# Designing a minibinder against HypA, one step at a time

The target is the hydrogenase maturation factor HypA from an unclassified Mycoplasmatota; proteins of this family help deliver nickel to hydrogenases. The structures and binding verdicts here are all computed, not measured, so whether any design really binds is unknown.

Target sequence: MHELGLVIQIVRQVESYMVENNLSKVEKIVLQVGKLSEVYPKYLKDVYPIAVEGTKLQDTILEVEETAGIGKCESCGFVYDLTENNNVCPLCEENKFSIISGREFLIKELHAY

Starting binder, 93 residues: KIIPLNQYLFYFYLDDDDFDENGEMPLYLATEDPNDIEYKKVGTLKYDADKKELYFESENGEELTISELSSLIDMAVEDFKRIFSIRKKMANQ

This is the structural model for those sequences.
Amino acid sequence: MHELGLVIQIVRQVESYMVENNLSKVEKIVLQVGKLSEVYPKYLKDVYPIAVEGTKLQDTILEVEETAGIGKCESCGFVYDLTENNNVCPLCEENKFSIISGREFLIKELHAY
Amino acid sequence: KIIPLNQYLFYFYLDDDDFDENGEMPLYLATEDPNDIEYKKVGTLKYDADKKELYFESENGEELTISELSSLIDMAVEDFKRIFSIRKKMANQ
């Protein structure tokens, strides 16, 4: 996934929402990004300022809320944070798991008027 | 003042990870599974500098209706031009 193409889609969708709902200004966009989504908040934030230049969102703050990547150990069933444990079950030290959550990438909310 | 959307975002995006002088960008379309969003490559937008034209090269086995394809390509061309301009600006600093 690549950051500039993604940010441009965010801008398109928020601007369309503004027109459809007669919003005069969006102060903040809050994204929800799972740690397993292959979307990297740092890279989104790096390109965001140049991508919104000259748009209705030029002064809009981008906020990213990261959510944990949660896995279930395939050996013992323990549920744990994959990133904090380097994909290794803290209970039995197996490195095989199934993903429970943390793949989301969405606009959570807008702050607007 | 706070408007909850909770909407997954992307029906499509252009992949500019390997942007270079050739000006090619793969086009990805989101699958319609709201519980597990995946992106599937549907083709590539390519710039022919000699003809000054953008071309769409479809991926093997991908099918879209004529209406879906036309709408998708129009939006993707807008994104291509914007990404191209931004990347050129970044490279010239």

In the predicted starting complex, the binder's first strand runs along the target's strand at 107–112, sharing backbone hydrogen bonds. I3 and L5 fill greasy spots near the target's Y17, L23 and L110. The next loop and strand, residues 9 to 15, cover the target's first helix. The binder's long helix, from M75 to M90, lies against I8, R12, I50 and E53, with acids facing R12. D36 pairs with R103.

Each step changes the reference, meaning the best design so far.

## 1. Positions 5, 10 and 82

Q: Take L to A at position 5, F to L at position 10 and R to L at position 82. L5 packs on the target's Y17, I107 and L110, F10 on L6, Q9, I10 and F105, and R82 on I8, with a side-chain hydrogen bond to the backbone of A51. Is this trio expected to increase affinity?

A: No; a plain decrease is expected, and the reference stays. The new side chains have no reliable modelled position. Alanine's small size may leave the greasy spot at position 5 underfilled.

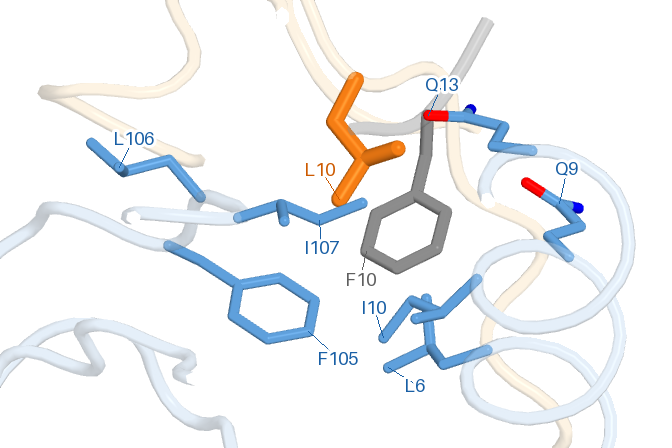
F to L at position 10 near the target's L6, Q9, I10 and F105, with the old side chain gray, the new one orange and target residues blue. These views use one predicted model apiece and draw its polar contacts as dashes; the text follows the consensus of the predictions, so the two can differ.

## 2. Positions 5, 8 and 83

Q: Now L to F at position 5, Y to H at position 8 and I to M at position 83. L5 is the greasy loop contact from step 1, Y8 only grazes the target's Q13, F105 and L106, and I83 packs on L4 and I8 from the helix. Is this version a better binder than the reference?

A: No, it's predicted to be a plainly poorer binder, so the reference stays. The new contacts can't be read with confidence. Phenylalanine is bulkier than leucine and may fit the site by Y17 badly.

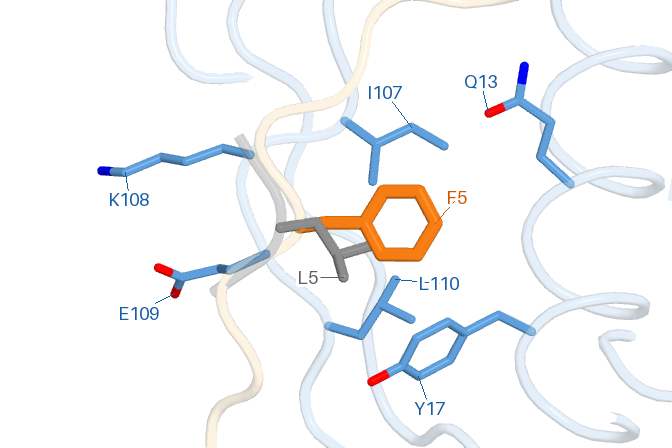
L to F at position 5, beside the target's Y17, I107, K108 and L110.

## 3. Positions 4, 12 and 79

Q: The substitutions are P to E at position 4, F to H at position 12 and D to Q at position 79. P4 lightly touches the target's K108 and E109, and F12 packs on Q9. D79 packs on I8, hydrogen-bonds to Q9 and forms a salt bridge with R12. Can this be ordered without worrying about losing binding?

A: No, binding is predicted to drop plainly. The reference stays, and the replacements have no dependable placement. Glutamine has no charge to offer R12, which may be part of the loss.

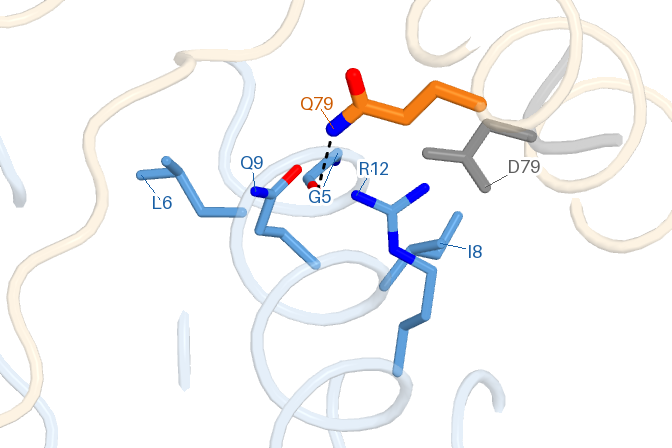
D to Q at position 79, facing the target's I8, Q9 and R12.

## 4. Positions 8, 9 and 11

Q: Consider Y to F at position 8, L to M at position 9 and Y to Q at position 11. Y8 and Y11 have only light contacts, both reaching the target's Q13. L9 packs on I10, Q13 and I107, and its backbone hydrogen-bonds to Q13. Is an increase in affinity expected?

A: No; no change is expected, and the reference stays. F8 still grazes F105 and L106, M9 keeps I10, I107 and the backbone bond, and Q11 touches nothing steadily. The binder's D17 gains a backbone bond with M1. Methionine is greasy like leucine, which probably helps position 9 hold.

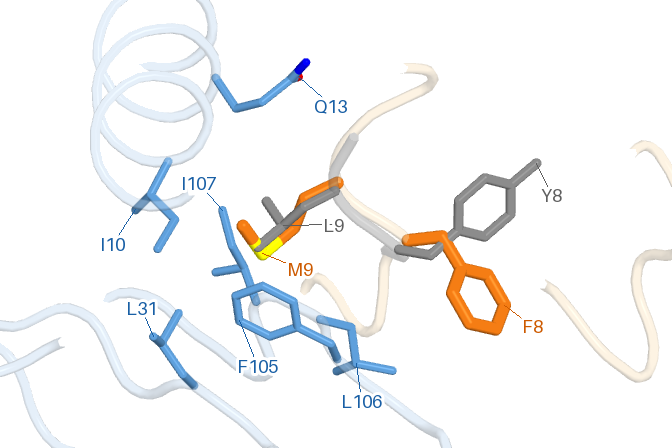
Y to F at position 8 and L to M at position 9, near the target's I10, Q13, F105 and I107.

## 5. Positions 10, 17 and 82

Q: This step has F to M at position 10, D to S at position 17 and R to N at position 82. F10 packs on the target's L6, Q9, I10 and F105, D17 packs on and hydrogen-bonds to H2, and R82 sits by I8 and A51. Is the result a better binder than the reference?

A: No, they're predicted to be on par, so the reference stays. None of the three new side chains is placed confidently, and the contacts don't explain why the change costs nothing.

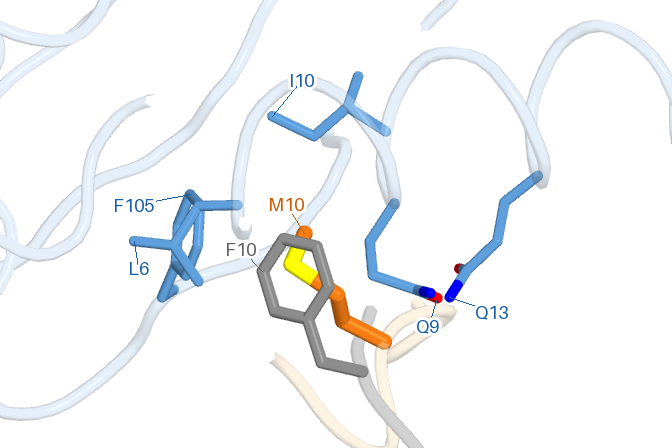
F to M at position 10, near the target's L6, Q9, I10 and F105.

## 6. Positions 6, 37 and 81

Q: Here come N to R at position 6, I to F at position 37 and K to F at position 81. N6 shares backbone hydrogen bonds with the target's I107 and K108, while I37 and K81 have no steady contact. Can this be ordered without fear of losing binding?

A: Yes, binding is predicted to improve, and this becomes the new reference. R6 keeps the backbone bond with I107 and adds a hydrogen bond to Q32. F37 now packs on V39 and F105 and bonds with R103 through its backbone; F81 still touches nothing. D16 and P34 gain contacts too. The larger, aromatic side chain at 37 is a likely contributor, though the three changes aren't separated.

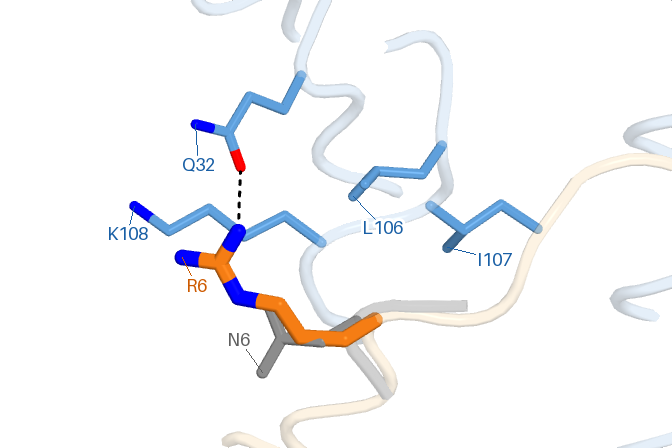
N to R at position 6, near the target's Q32, I107 and K108.

## 7. Positions 14, 35 and 82

Q: The set is L to Q at position 14, N to S at position 35 and R to M at position 82. L14 brushes the target's H2 and G5, N35 brushes R103, E104 and L106, and R82 packs on I8 and hydrogen-bonds to the backbone of A51. Is affinity expected to rise?

A: No; a large decrease is expected, and the reference stays. No new contact is trustworthy. Methionine can't replace arginine's side-chain hydrogen bond, a possible but unproven part of the loss.

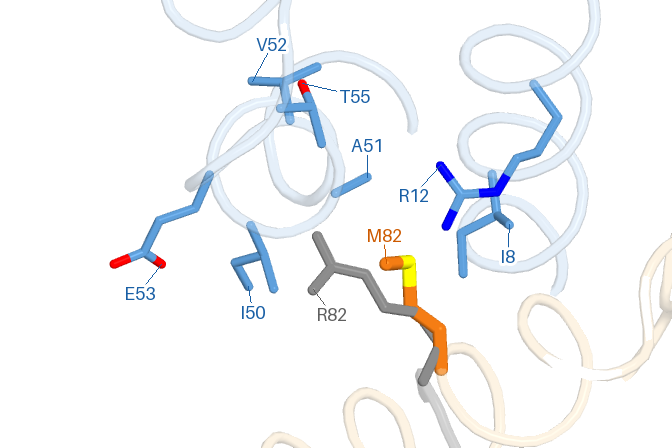
R to M at position 82, near the target's I8, I50 and A51.

## 8. Positions 36 and 79

Q: Two substitutions this time: D to Q at position 36 and D to R at position 79. D36 forms a salt bridge with the target's R103; D79 forms one with R12 and hydrogen-bonds to Q9. Is this pair a better binder than the reference?

A: No, it's predicted to be a far poorer one, and the reference stays. The new side chains aren't confidently placed. Both substitutions remove a negative charge that faced a target arginine, and R79 would set like charge against R12, so lost charge pairing is the likely reason.

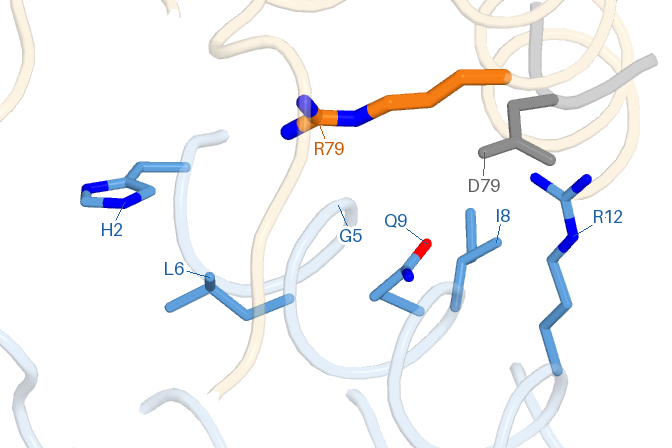
D to R at position 79, facing the target's I8, Q9 and R12.

## 9. Positions 12, 14 and 75

Q: Next are F to E at position 12, L to V at position 14 and M to K at position 75. F12 packs on the target's Q9, L14 lightly touches H2 and G5, and M75 packs on R12. Would binding be safe?

A: No, binding is predicted to fall a long way, so the reference stays. The modelled contacts are too uncertain to read. Lysine at 75 would put a positive charge near R12, which may repel it.

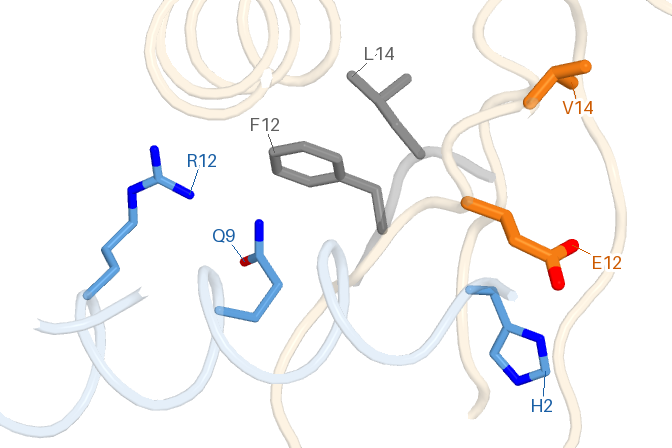
F to E at position 12 and L to V at position 14, laid onto the earlier design's pose near the target's H2, Q9 and R12.

## 10. Positions 34, 78 and 89

Q: Try P to D at position 34, E to R at position 78 and K to F at position 89. P34 packs on the target's L106 and shares a backbone bond with F105. E78 forms a salt bridge with R12; K89 forms one with E53 and packs on I50. Is an increase in affinity expected?

A: No; a plain decrease is expected, and the reference stays. The replacements settle nowhere reliable. Two charge pairs are given up, and R78 would face R12 with like charge, a plausible cause.

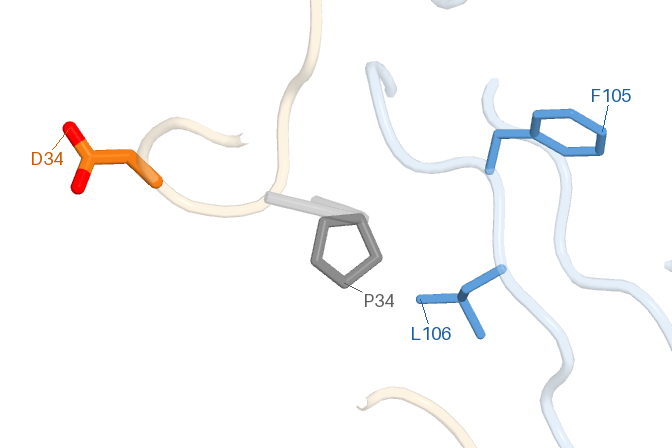
P to D at position 34, laid onto the earlier design's pose near the target's F105 and L106.

## 11. Positions 2, 10 and 87

Q: Now I to S at position 2, F to W at position 10 and R to M at position 87. I2 packs on the target's E109 and H111, F10 on Q9 and Q13, and R87 grazes L4. Does this beat the reference?

A: No, it's predicted to be much the poorer binder, and the reference stays. Again the new contacts are unclear. Serine is small and polar, so it probably can't replace isoleucine's packing on the strand.

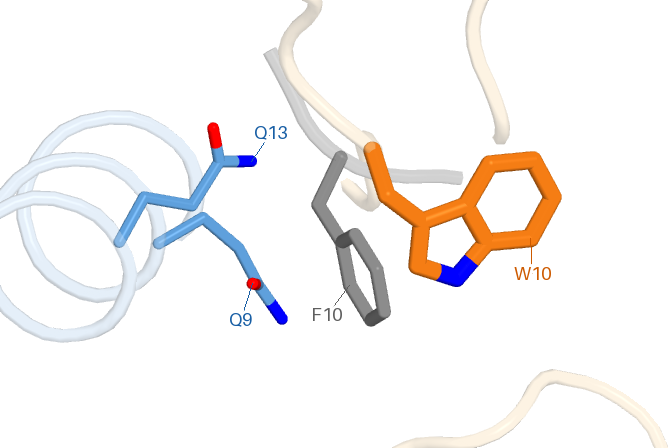
F to W at position 10, near the target's Q9 and Q13.

## 12. Positions 3, 9 and 12

Q: The trio is I to L at position 3, L to Q at position 9 and F to Q at position 12. I3 packs on the target's Y17 and L23 and pairs with L110 through the backbone. L9 packs on I10, F105 and I107, and F12 on Q9. Can it be ordered without worry?

A: No, binding is predicted to drop plainly, so the reference stays. The model gives no clear new contacts. Polar glutamine is a likely poor match for the greasy surroundings of position 9.

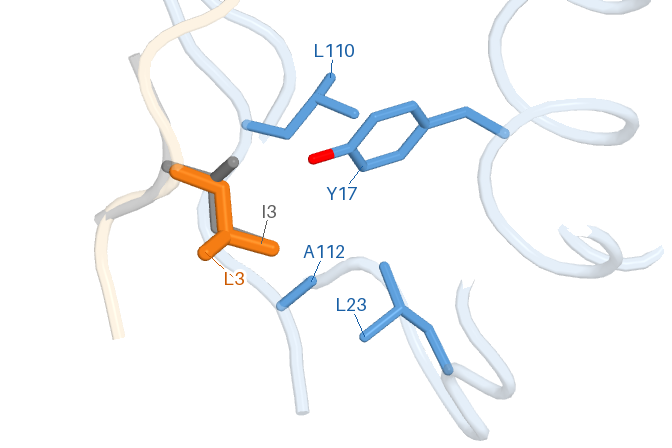
I to L at position 3, near the target's Y17, L23 and L110.

## 13. Positions 2, 15 and 87

Q: This step combines I to E at position 2, D to L at position 15 and R to Q at position 87. I2 packs on the target's E109 and H111, D15 on H2, and R87 barely reaches L4. Is affinity expected to increase?

A: No; a large decrease is expected, and the reference stays. The new side chains lack a confident position. Glutamate at 2 would bring negative charge near E109, probably an unfavorable match.

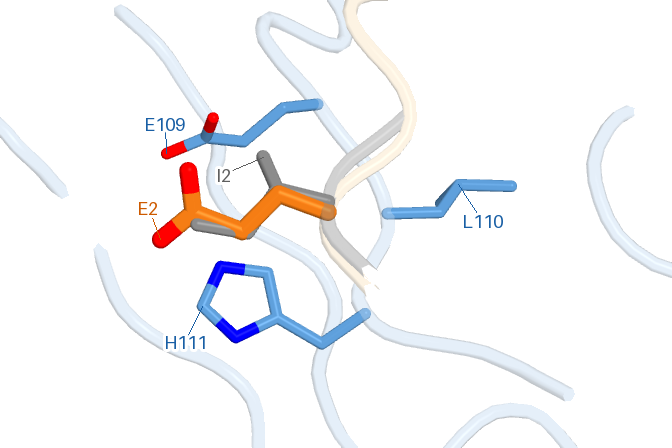
I to E at position 2, near the target's E109 and H111.

## 14. Positions 1 and 13

Q: Consider K to M at position 1 and Y to F at position 13. K1 shares a backbone bond with the target's A112, and Y13 packs on H2, G5 and L6. Is this version the better binder?

A: Yes, it's predicted to be better, and it becomes the reference. M1 keeps the backbone bond; F13 keeps H2 and L6 but not G5. Phenylalanine retains the aromatic ring without the polar hydroxyl, which may suit L6, but the contacts don't fully explain the gain.

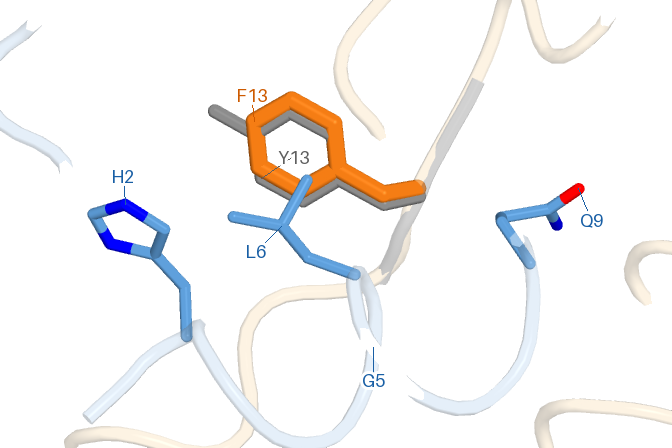
Y to F at position 13, near the target's H2, G5 and L6.

## 15. Positions 1, 9 and 38

Q: The substitutions are M to K at position 1, restoring the starting residue, L to I at position 9 and E to S at position 38. M1 has its backbone bond with the target's A112, L9 packs on Q13, and E38 forms a salt bridge with R103. Is binding safe here?

A: Yes, binding is predicted to improve, giving a new reference. K1 keeps the backbone bond, and S38 only grazes R103. I9 packs on I10, Q13 and I107 and gains a backbone bond to Q13. That added greasy contact may outweigh the lost salt bridge.

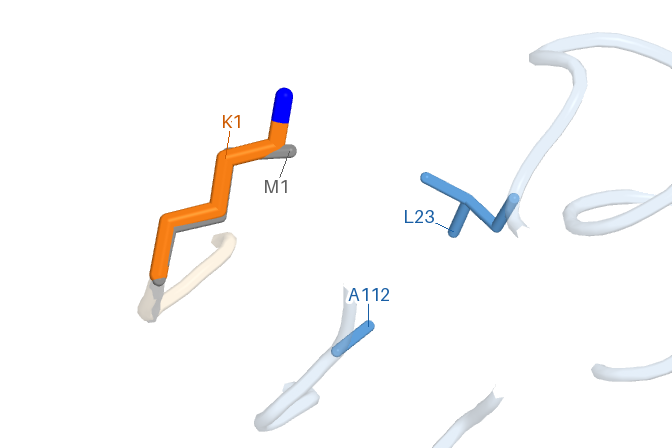
M to K at position 1, near the target's L23 and A112.

## 16. Positions 8, 10 and 30

Q: Here are Y to P at position 8, F to K at position 10 and A to T at position 30. Y8 brushes the target's F105, F10 packs on L6, Q9, I10 and F105, and A30 touches nothing steadily. Is an increase in affinity expected?

A: Yes, an increase is expected, and this is the new reference. P8 and K10 each make a backbone hydrogen bond to Q13, and K10 also packs on it; T30 stays out of contact. Some packing on I107 and Q13 by neighbors is lost. Polar Q13 may suit lysine well, though no single substitution can claim the gain.

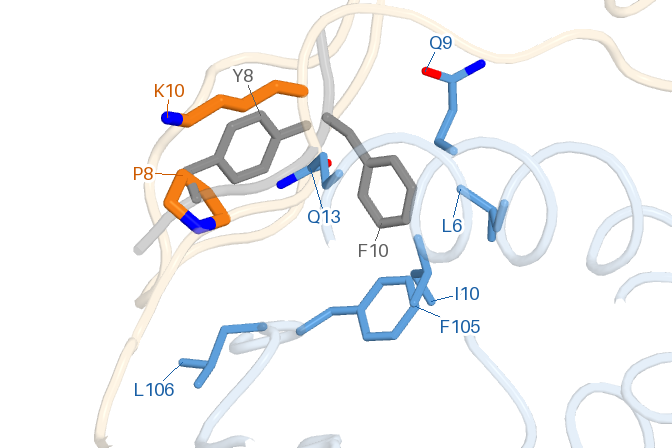
Y to P at position 8 and F to K at position 10, near the target's Q9, I10, Q13 and F105.

## 17. Positions 7, 36 and 63

Q: Finally, Q to M at position 7, D to N at position 36 and E to R at position 63. Q7 shares a backbone bond with the target's I107, D36 forms a salt bridge with R103, and E63 touches nothing steadily. Is this a better binder than the reference?

A: No, it's predicted to be far poorer, and the reference stays. M7 keeps its backbone bond and packs on Q13 and I107, and R63 stays out of contact. N36 still packs on R103, but without a charge it can't form the salt bridge, a likely part of the loss. F12's packing on Q9 and E78's salt bridge with R12 also disappear.

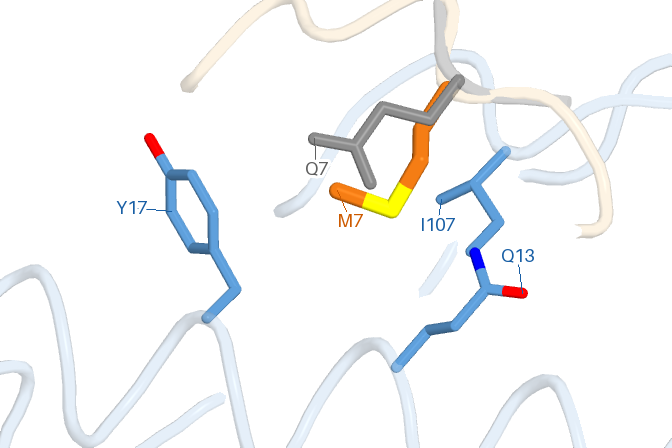
Q to M at position 7, near the target's Q13, Y17 and I107.

## The best design, and what this target wants

The best design is the one from step 16, predicted to bind far better than the start.

Final binder sequence: KIIPLRQPIKYFFLDDDDFDENGEMPLYLTTEDPNDFSYKKVGTLKYDADKKELYFESENGEELTISELSSLIDMAVEDFFRIFSIRKKMANQ

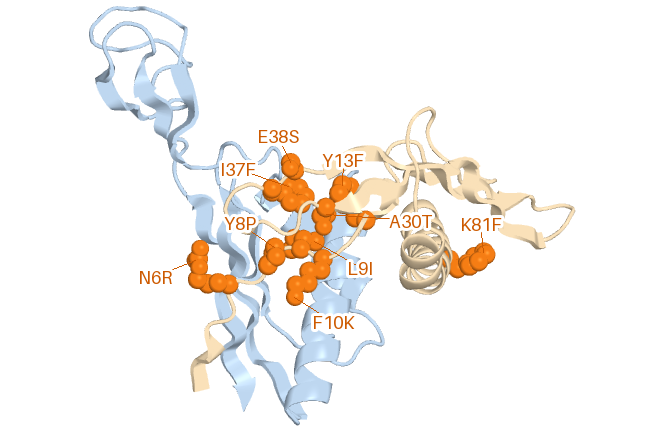
The whole final complex, target pale blue and binder pale orange, with side chains that differ from the start as orange spheres.

The predictions favor a greasy first strand. I2, I3 and L5 pack on the target while the backbone pairs with its strand, and every set that altered one of them lost ground, whether the new residue was smaller, larger, polar or charged.

They also favor acids opposite arginines: D79 and E78 for R12, D36 for R103. Each set that replaced one fared worse. E38 is the exception, since its loss came within an improved set while D36 remained.

Position 12 seems to want its aromatic ring; histidine, glutamate and glutamine all came in losing sets. Position 13 accepts phenylalanine, and position 9 favors a greasy side chain, with isoleucine in the final design. An aromatic at 37 and arginine at 6 look useful. Position 10 is more forgiving: methionine held level and lysine arrived with a gain, so phenylalanine isn't essential.

Best avoided are positive charge near R12, negative charge near E109 and polar swaps at greasy contacts. Because substitutions were always tested in groups, each of these lessons is a lead, not a proven rule.